# Side-chain edits to a minibinder against a head decoration protein

A binder for this site on the head decoration protein from Gammaproteobacteria had to meet several kinds of chemistry at once. Exposed aromatic and aliphatic side chains lay beside charged groups and loop backbone, so covering the nonpolar surface risked burying polar atoms without a partner. All structures and binding effects described here were computed, and none was measured.

Target sequence: MPVLEEGKNLNDVLLYEGPNAISRSNIALNETELGTVVNSAGNKVKVDGTETPAGIVVGKDMVVDYHCIVSKKNLVWPATMSQQNIDTTLSKLSTMGIKAR

Starting binder sequence: MSERERLALPLMIAEFREAYQEFQQFPGDDDESEKIKQMAQEIMAMYQDVLNTDDEEEKAQKAFNLLDLLMDFMEKVEEYLKKQ

Backbone model:
């Protein structure tokens, strides 16, 4: 198997979600990797930190976008995104009730 | 309050009540237990405050804050229960 395989499970990304899938929404996604922070078009958020995220990928055409706790280290960002712009986007996620730990 | 909040809050409160009931089966004689008890009391008071708030914008803000505290409680109580 490739050394670069993710080996990531949903429980590595989603640390807490409310009962009855209340933290999840279905949106059309172009991203498949668990933990990817996406915009409303289903693509990775832009590197400049200006976009409001639509959620975090947790399955096929499925994100968390409402009160949940996620693993900060297991989130997936555009490769060139600065830490400052990541932190700005994490703050926007916090206003949705999404806590990154 | 949004429709999502109106559905989410009772479900989270029900989960809170179950977790707190399980927590109460242990002696609760340390600082961590006291913090969990204080959080539970705050949650119950905030829930009554949400229910008694008529202004929809104010109610929504209180509901958001309560949902946030409920997540913190669940994280903390689950961690505590794993140690028992």
């Amino acid at each position: 198997m490739p050394v670069l395989e993710e080996g990531k499970n949903l429980n590595d990304v989603l640390l807490y979600e409310g009962p009855n899938a209340i933290s999840r929404s279905n949106i059309a996604l172009n991203e498949t990797e668990l933990g990817t922070v996406v915009n409303s078009a289903g693509n990775k958020v832009k590197v400049d930190g200006t976009e409001t995220p639509a959620g975090i990928v947790v399955g096929k055409d499925m994100v968390v976008d409402y009160h949940c706790i996620v693993s900060k280290k297991n989130l997936v960002w555009p490769a060139t995104m600065s830490q400052q712009n990541i932190d700005t986007t994490l703050s926007k996620l916090s206003t949705m009730g999404i806590k990154a730990r | 309050m949004s429709e999502r909040e109106r559905l989410a809050l009772p479900l989270m409160i029900a989960e809170f009540r179950e977790a707190y009931q399980e927590f109460q089966q242990f002696p609760g004689d340390d600082d961590e237990s006291e913090k969990i008890k204080q959080m539970a009391q705050e949650i119950m008071a905030m829930y009554q405050d949400v229910l008694n708030t008529d202004d929809e914008e104010e109610k929504a803000q209180k509901a958001f804050n309560l949902l946030d505290l409920l997540m913190d409680f669940m994280e903390k109580v689950e961690e505590y229960l794993k140690k028992q």

The 84-residue binder approached with its first and third helices. The first lay along the target's loop from Tyr16 to Ile22 and reached Asp65 and Tyr66. The third faced the target's Tyr16, His67, Ile69, Lys99 and Arg101. Each variant was built on, and compared with, the best design up to that point, called the baseline. All edits refer to the binder.

## 1. Arg4Tyr and Asp68Leu

Binder Arg4, in the first helix, hydrogen-bonded to the target backbone at Ile22 and Arg24, formed a salt bridge with Asp65 and lay against Tyr66. Binder Asp68, in the third helix, paired with target Lys99. The variant was predicted to bind much more weakly and was discarded. It could not be placed reliably on the target, perhaps because both edits removed a charge pair.

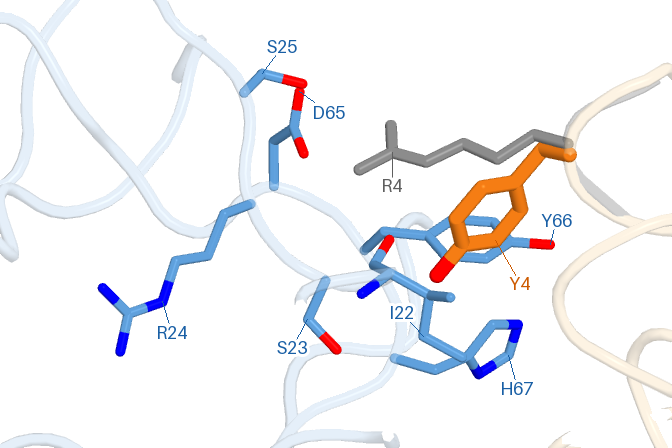
Arg4Tyr near target Ile22, Arg24, Asp65 and Tyr66, with the old side chain in gray, the new one in orange and target residues in blue. Each close-up shows one of several predicted models, with close polar atoms joined by dashes; the text follows the consensus of the predictions, so the two can differ.

## 2. Leu11Ile, Phe64Tyr and Leu67Met

Binder Leu11 touched target Asn20, and binder Leu67 touched target His67. Binder Phe64 rested against target His67, Thr95, Met96 and Gly97. Predicted binding was far weaker, and the baseline stayed. No dependable binding position emerged, so contacts could not explain why such conservative edits fared poorly.

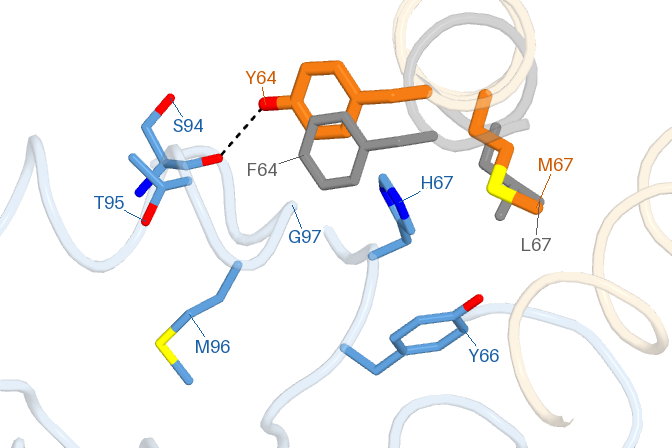
Phe64Tyr and Leu67Met near target Tyr66, His67, Thr95, Met96 and Gly97.

## 3. Phe64His and Glu75Asp

Binder Phe64 spanned target His67 and the Thr95 to Gly97 stretch, while binder Glu75 touched target Ile69 and paired with Arg101. This variant was predicted to bind more weakly and was not kept. His64 reached only target His67. Asp75 retained both partners, but binder Asp72 lost its salt bridge to target Arg101. Contact given up without compensation may have been the cost.

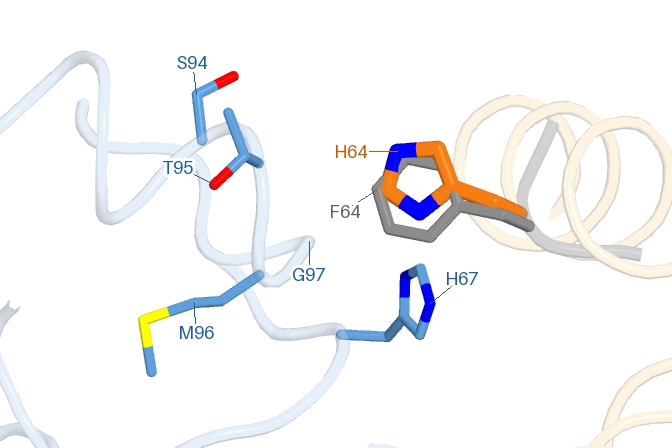
Phe64His near target His67, Thr95, Met96 and Gly97.

## 4. Glu57Lys and Glu75Tyr

Binder Glu57 had no lasting contact with the target, whereas Glu75 met target Ile69 and Arg101. The variant was predicted to bind about as tightly as the baseline, which was retained. Lys57 stayed out of the interface, and Tyr75 exchanged the salt bridge for packing on target Leu15, Tyr16 and Ile69. Nonpolar contact apparently could stand in for this charge pair.

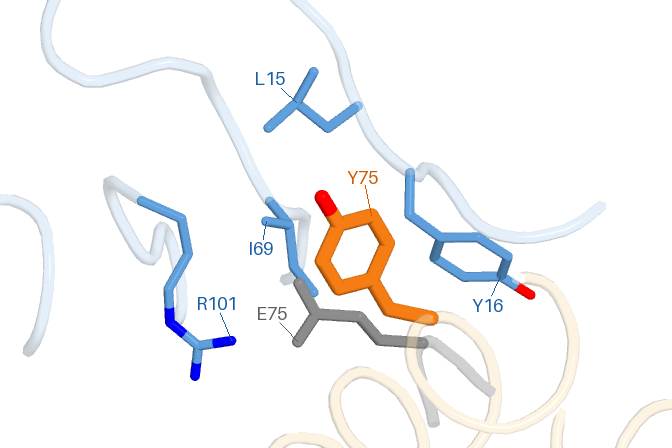
Glu75Tyr near target Leu15, Tyr16, Ile69 and Arg101.

## 5. Arg4Ser, Ala8Ser and Phe64His

Binder Arg4 and Ala8 both met target Ile22, the former as part of its polar network, and binder Phe64 lay on target His67 and Thr95 to Gly97. Much weaker binding was predicted, and the edits were dropped. The complex had no well-defined arrangement. Serine was probably too short and lacked the charge to replace arginine, though the other edits could have contributed.

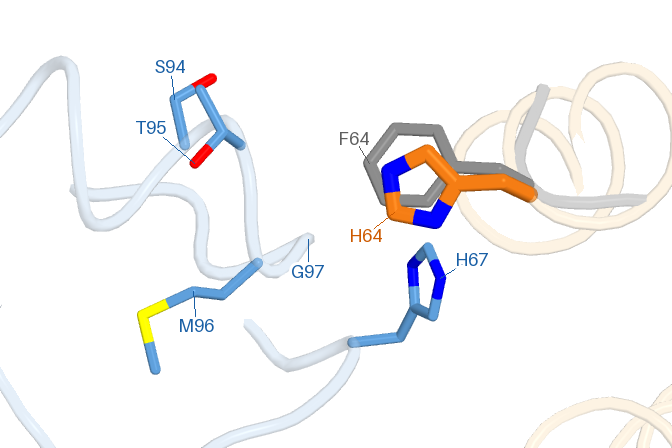
Phe64His near target His67, Ser94, Thr95, Met96 and Gly97.

## 6. Arg4Leu and Met71Leu

Binder Arg4 engaged target Asp65 and nearby backbone. Binder Met71, in the third helix, reached target Tyr16, His67, Cys68, Ile69 and Lys99. With leucine at both positions, the binder was predicted to bind far more weakly, and the baseline stood. No reliable placement was found. Leucine could supply none of arginine's side-chain hydrogen bonds, and any separate effect at position 71 was hidden.

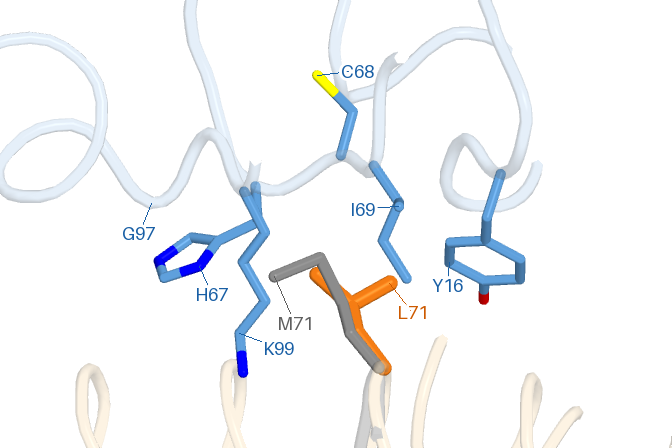
Met71Leu near target Tyr16, His67, Cys68, Ile69 and Lys99.

## 7. Asp68Ser and Met74Gln

Binder Asp68 formed a salt bridge with target Lys99, and binder Met74 leaned on target Tyr16. The variant was predicted to bind more tightly and became the baseline. Ser68 hydrogen-bonded to target Lys99 through both backbone and side-chain interactions, while Gln74 only brushed target Tyr16. Binder Glu15 also gained contact with target Pro19. A small hydroxyl side chain may have allowed a closer approach to Lys99, but neither edit was tested alone.

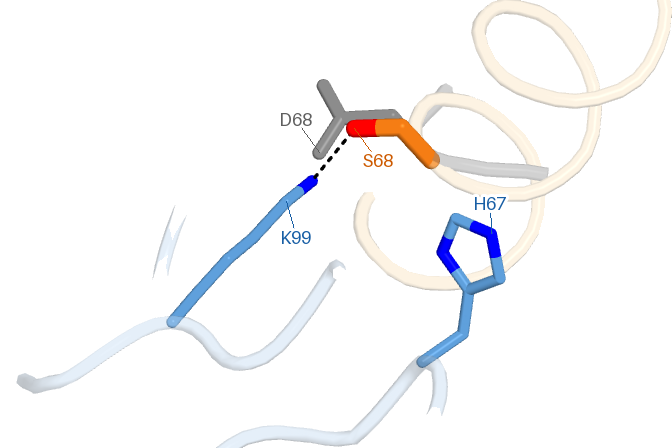
Asp68Ser near target His67 and Lys99.

## 8. Arg4Gln and Glu79Met

In this baseline, binder Arg4 kept its earlier partners and also hydrogen-bonded to target Ser25. Binder Glu79 grazed target Tyr16. A large weakening was predicted, so neither edit was adopted. The binder's position was uncertain. Glutamine could donate hydrogen bonds, but it lacked the reach and positive charge that probably let arginine join target Asp65 to the neighboring backbone.

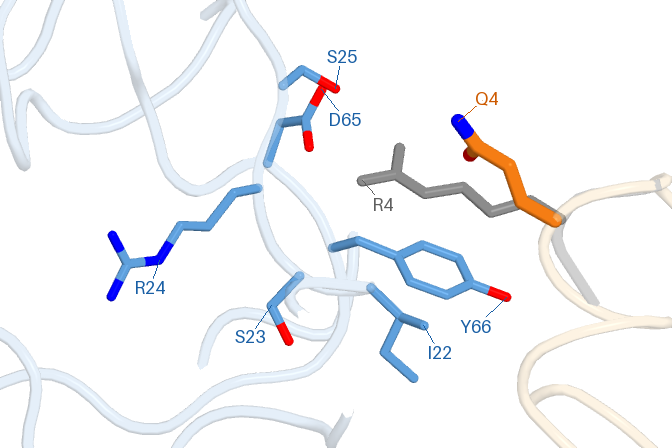
Arg4Gln near target Ile22, Arg24, Ser25, Asp65 and Tyr66.

## 9. Glu5Ala and Glu78Lys

Binder Glu5, in the first helix, made slight contact with target Tyr66, and binder Glu78, in the third, rested on target Tyr16. Tighter binding was predicted, and both edits were carried forward. The Ala5 backbone hydrogen-bonded to target Tyr66, while Lys78 only skimmed target Leu15. Binder Met12 and Glu15 packed against target Tyr16, with Glu15 also hydrogen-bonding to it. These gains around the two tyrosines plausibly helped, although each edit's share was unknown.

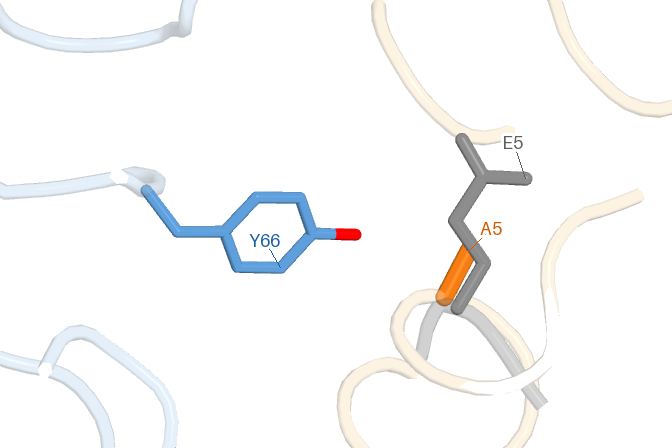
Glu5Ala beside target Tyr66.

## 10. Phe64His, Met71Ala and Glu75Leu

Along the third helix, binder Phe64 covered target His67 and Thr95 to Gly97, and binder Met71 lay over the patch around target Tyr16 and Ile69. Binder Glu75 met target Ile69 and Arg101. The combination was predicted to bind more tightly and replaced the baseline.

His64 hydrogen-bonded to target His67 while packing against it. Ala71 kept contact with target Tyr16 and Ile69, and Leu75 covered target Leu15 and Ile69. Less bulk at position 71 and a nonpolar neighbor at 75 may have seated the helix better. His64 had lacked this hydrogen bond in variant 3, suggesting that its value depended on its surroundings.

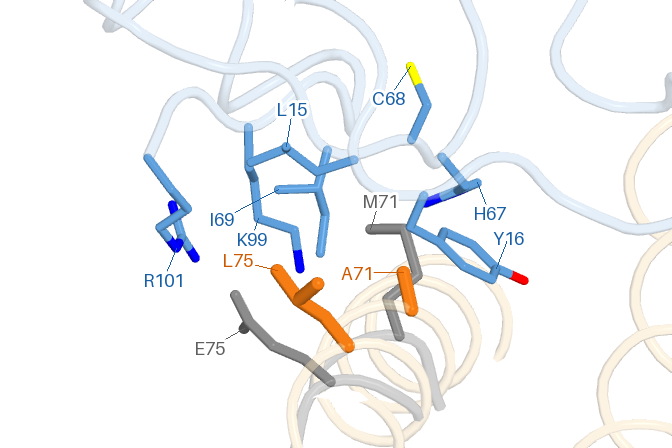
Met71Ala and Glu75Leu near target Leu15, Tyr16, Ile69 and Arg101.

## 11. Arg4Val, Leu7Val and Ala71Ile

Binder Arg4 held its polar network around target Asp65, binder Leu7 grazed target Ile22, and binder Ala71 sat against target Tyr16 and Ile69. The variant was predicted to bind much more weakly and was set aside. The binder moved to a different position, with neither valine in steady contact and Ile71 just reaching target Asn20. Losing arginine while adding branched bulk at position 71 may have undermined both helices' contacts.

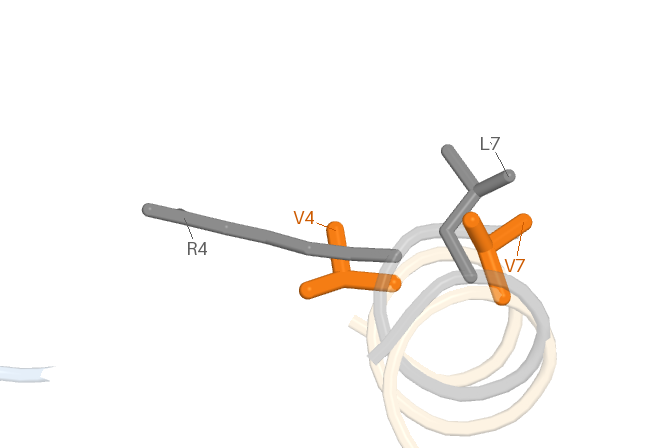
Close-up of Arg4Val and Leu7Val.

## 12. Ser68Thr, Gln74Met and Leu75Tyr

Binder Ser68 hydrogen-bonded to target Lys99, binder Gln74 lay on target Tyr16, and binder Leu75 covered target Leu15 and Ile69. Weaker binding was predicted, leaving the baseline in place. Met74 and Tyr75 kept the same partners, but Thr68 lost the hydrogen bonds, and binder Asp72 lost its salt bridge to target Lys99. Threonine's extra methyl group may have disturbed the approach to that lysine.

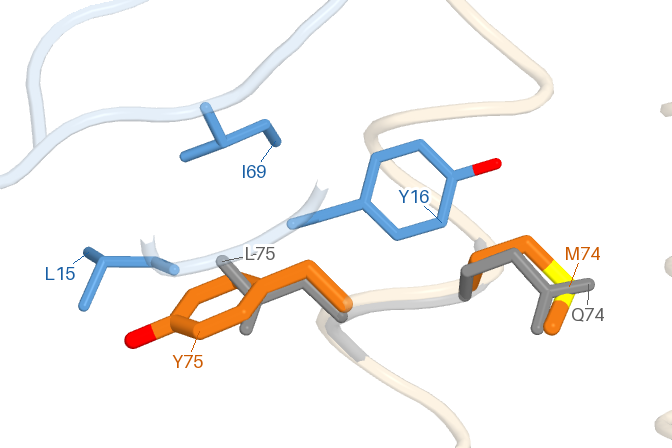
Leu75Tyr and Gln74Met near target Leu15, Tyr16 and Ile69.

## 13. Arg4Pro, Ala71Arg and Asp72Arg

Binder Arg4 paired with target Asp65, binder Ala71 touched target Tyr16 and Ile69, and binder Asp72 bridged target Lys99 and Arg101. The result was predicted to bind far more weakly and was rejected. No trustworthy complex was obtained. Proline could not replace arginine's polar bonds, and the new arginines would likely have been repelled by the target's basic residues.

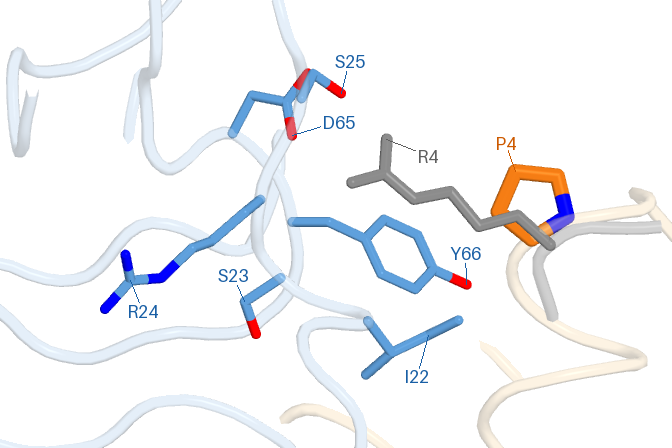
Arg4Pro near target Ile22, Arg24, Ser25, Asp65 and Tyr66.

## 14. Ala5Trp and Glu15Leu

The backbone of binder Ala5 hydrogen-bonded to target Tyr66. Binder Glu15, further along the first helix, hydrogen-bonded to target Tyr16 and packed on it and Pro19. Predicted binding weakened sharply, and the baseline was kept. Trp5 preserved the backbone bond, but Leu15 touched only target Pro19. Binder Arg4 also lost its bond to target Arg24, and binder Asp72 its bridge to target Arg101. New packing elsewhere apparently did not offset these polar losses.

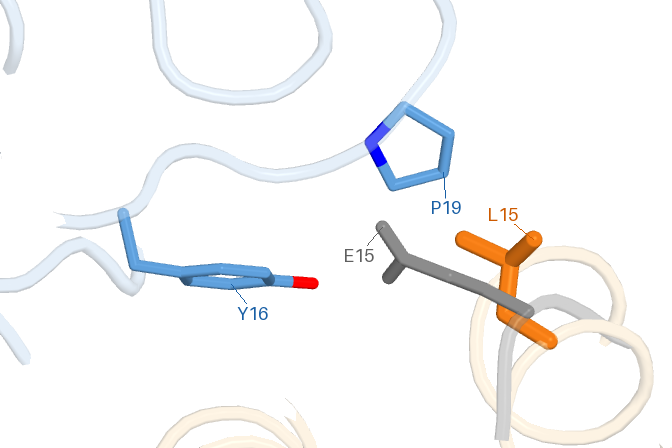
Glu15Leu near target Tyr16 and Pro19.

## 15. Ala5Ser, Gln74Met and Leu81Lys

Binder Ala5 met target Tyr66, binder Gln74 met target Tyr16, and binder Leu81 had no steady partner. The variant was predicted to bind with little change in strength and was not adopted. Ser5 added a hydrogen bond to target Tyr66, Met74 stayed on target Tyr16, and Lys81 remained clear. Binder Glu15 lost its packing on target Tyr16, perhaps offsetting the gain. Methionine seemed tolerated at position 74, making it a less likely cause of the loss in variant 12.

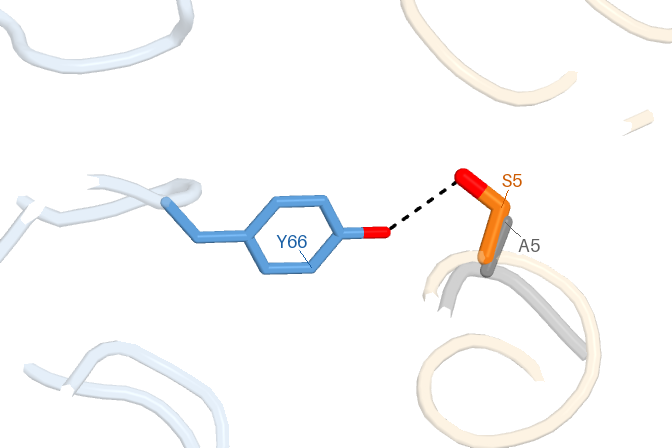
Ala5Ser beside target Tyr66.

## 16. Glu15Thr and Ala71Leu

Binder Glu15 and Ala71 both contacted target Tyr16, with the former also on target Pro19 and the latter on Ile69. This pair was predicted to bind more weakly and went no further. Thr15 lost the hydrogen bond and scarcely reached either partner. Leu71 added contact with target His67 and Cys68, but binder Leu75 left target Leu15. Threonine was probably too short, and the larger residue at position 71 may have displaced its neighbor.

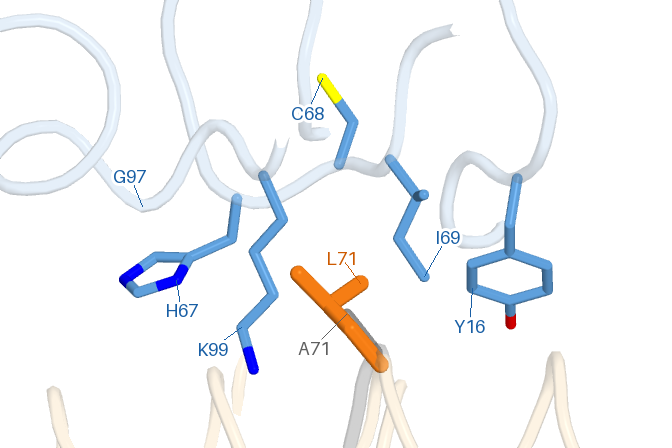
Ala71Leu near target Tyr16, His67, Cys68 and Ile69.

## 17. Ala5Val, Leu11Thr and Ser68Tyr

Binder Ala5 and Ser68 hydrogen-bonded to target Tyr66 and Lys99, respectively, while binder Leu11 rested on target Asn20. The variant was predicted to bind much more weakly, so the baseline remained. Its placement was unresolved. An aromatic ring may have been too large beside target Lys99, though the two first-helix edits could also have mattered.

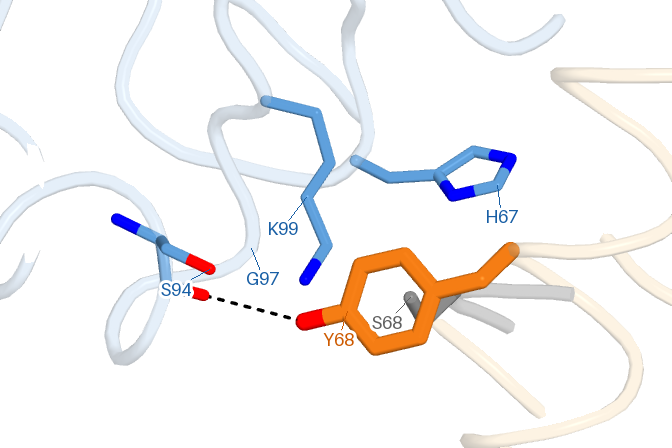
Ser68Tyr near target His67, Ser94, Gly97 and Lys99.

## 18. Glu15Asp and Leu67Ala

Binder Glu15 engaged target Tyr16 and Pro19, and binder Leu67 packed against target His67. The shortened side chains were predicted to bind more weakly and were not retained. Asp15 kept only target Pro19, and Ala67 made marginal contact with target His67. Binder Arg4 and Ala5 lost their bonds to target Arg24 and Tyr66, respectively. Aspartate's failure to reach Tyr16 suggested that length mattered at position 15, even with the charge preserved.

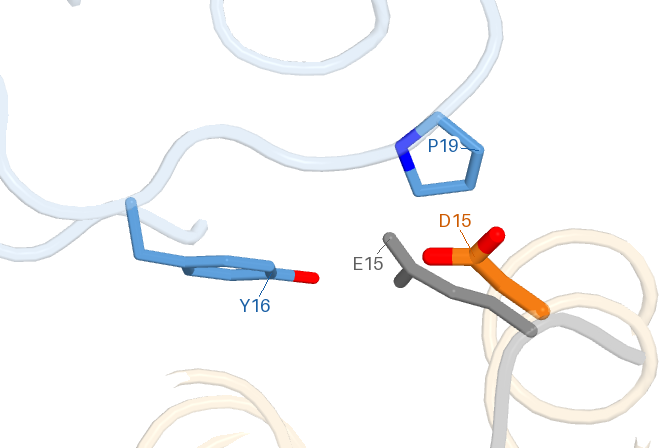
Glu15Asp near target Tyr16 and Pro19.

## 19. Arg4Tyr, Gln74Leu and Leu75Lys

Binder Arg4 linked target Ile22, Arg24, Ser25, Asp65 and Tyr66. Binder Gln74 touched target Tyr16, and binder Leu75 covered target Leu15 and Ile69. Far weaker binding was predicted, and the edits were discarded. No convincing placement was found. Tyrosine could not form arginine's salt bridge, and Lys75 would have brought positive charge to a nonpolar patch near target Arg101.

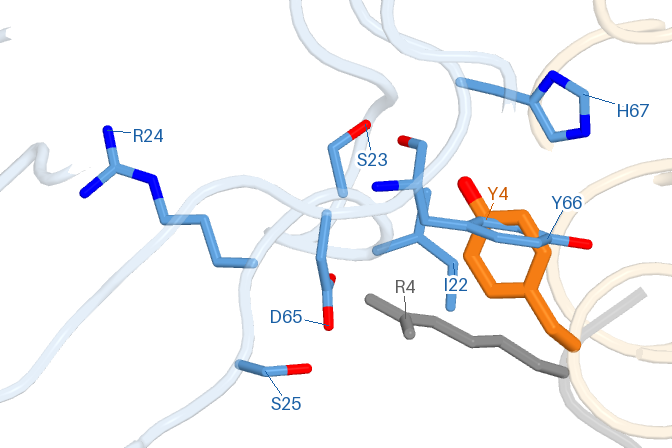
Arg4Tyr near target Ile22, Arg24, Ser25, Asp65 and Tyr66.

## The best design and what the target favored

Variant 10 was the best overall. It carried Glu5Ala, Phe64His, Asp68Ser, Met71Ala, Met74Gln, Glu75Leu and Glu78Lys, had a confidently modelled interface, and was predicted to bind much more tightly than the starting design.

Final binder sequence: MSERARLALPLMIAEFREAYQEFQQFPGDDDESEKIKQMAQEIMAMYQDVLNTDDEEEKAQKAHNLLSLLADFQLKVKEYLKKQ

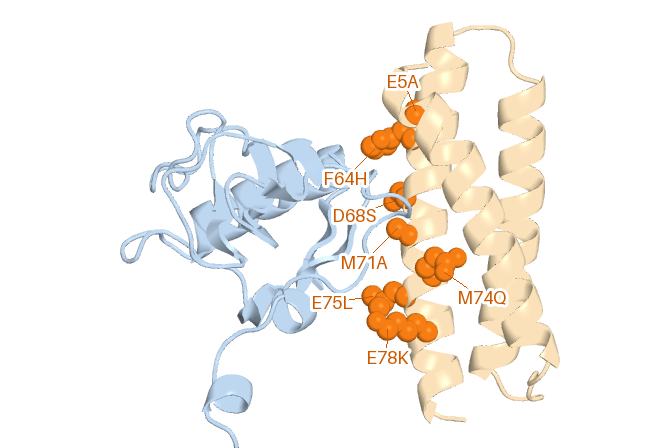
The whole final complex, with the target in pale blue, the binder in pale orange and the side chains that differ from the start as orange spheres.

Because edits always came in groups, preferences at single positions remained inferences. On the binder's first helix, the predictions favored long polar side chains at two positions: Arg4, reaching target Asp65 and the backbone at Ile22 and Arg24, and Glu15, reaching target Tyr16. Every variant that replaced either was predicted to bind more weakly. Alanine or serine suited position 5 beside target Tyr66, while binder Ala8, Leu11 and Met12 supplied nonpolar contact along the target loop.

On the third helix, the predictions favored a small serine at position 68 against target Lys99, and kept Asp72 between target Lys99 and Arg101. They favored alanine at 71 together with leucine at 75 over the target's Leu15, Tyr16 and Ile69 patch. In that setting, binder His64 and Leu67 both met target His67, and position 74 accepted glutamine or methionine. The changes to avoid, by these predictions, were replacing Arg4 or Glu15, adding bulk at 68 or 71, and placing positive charge opposite the target's basic residues.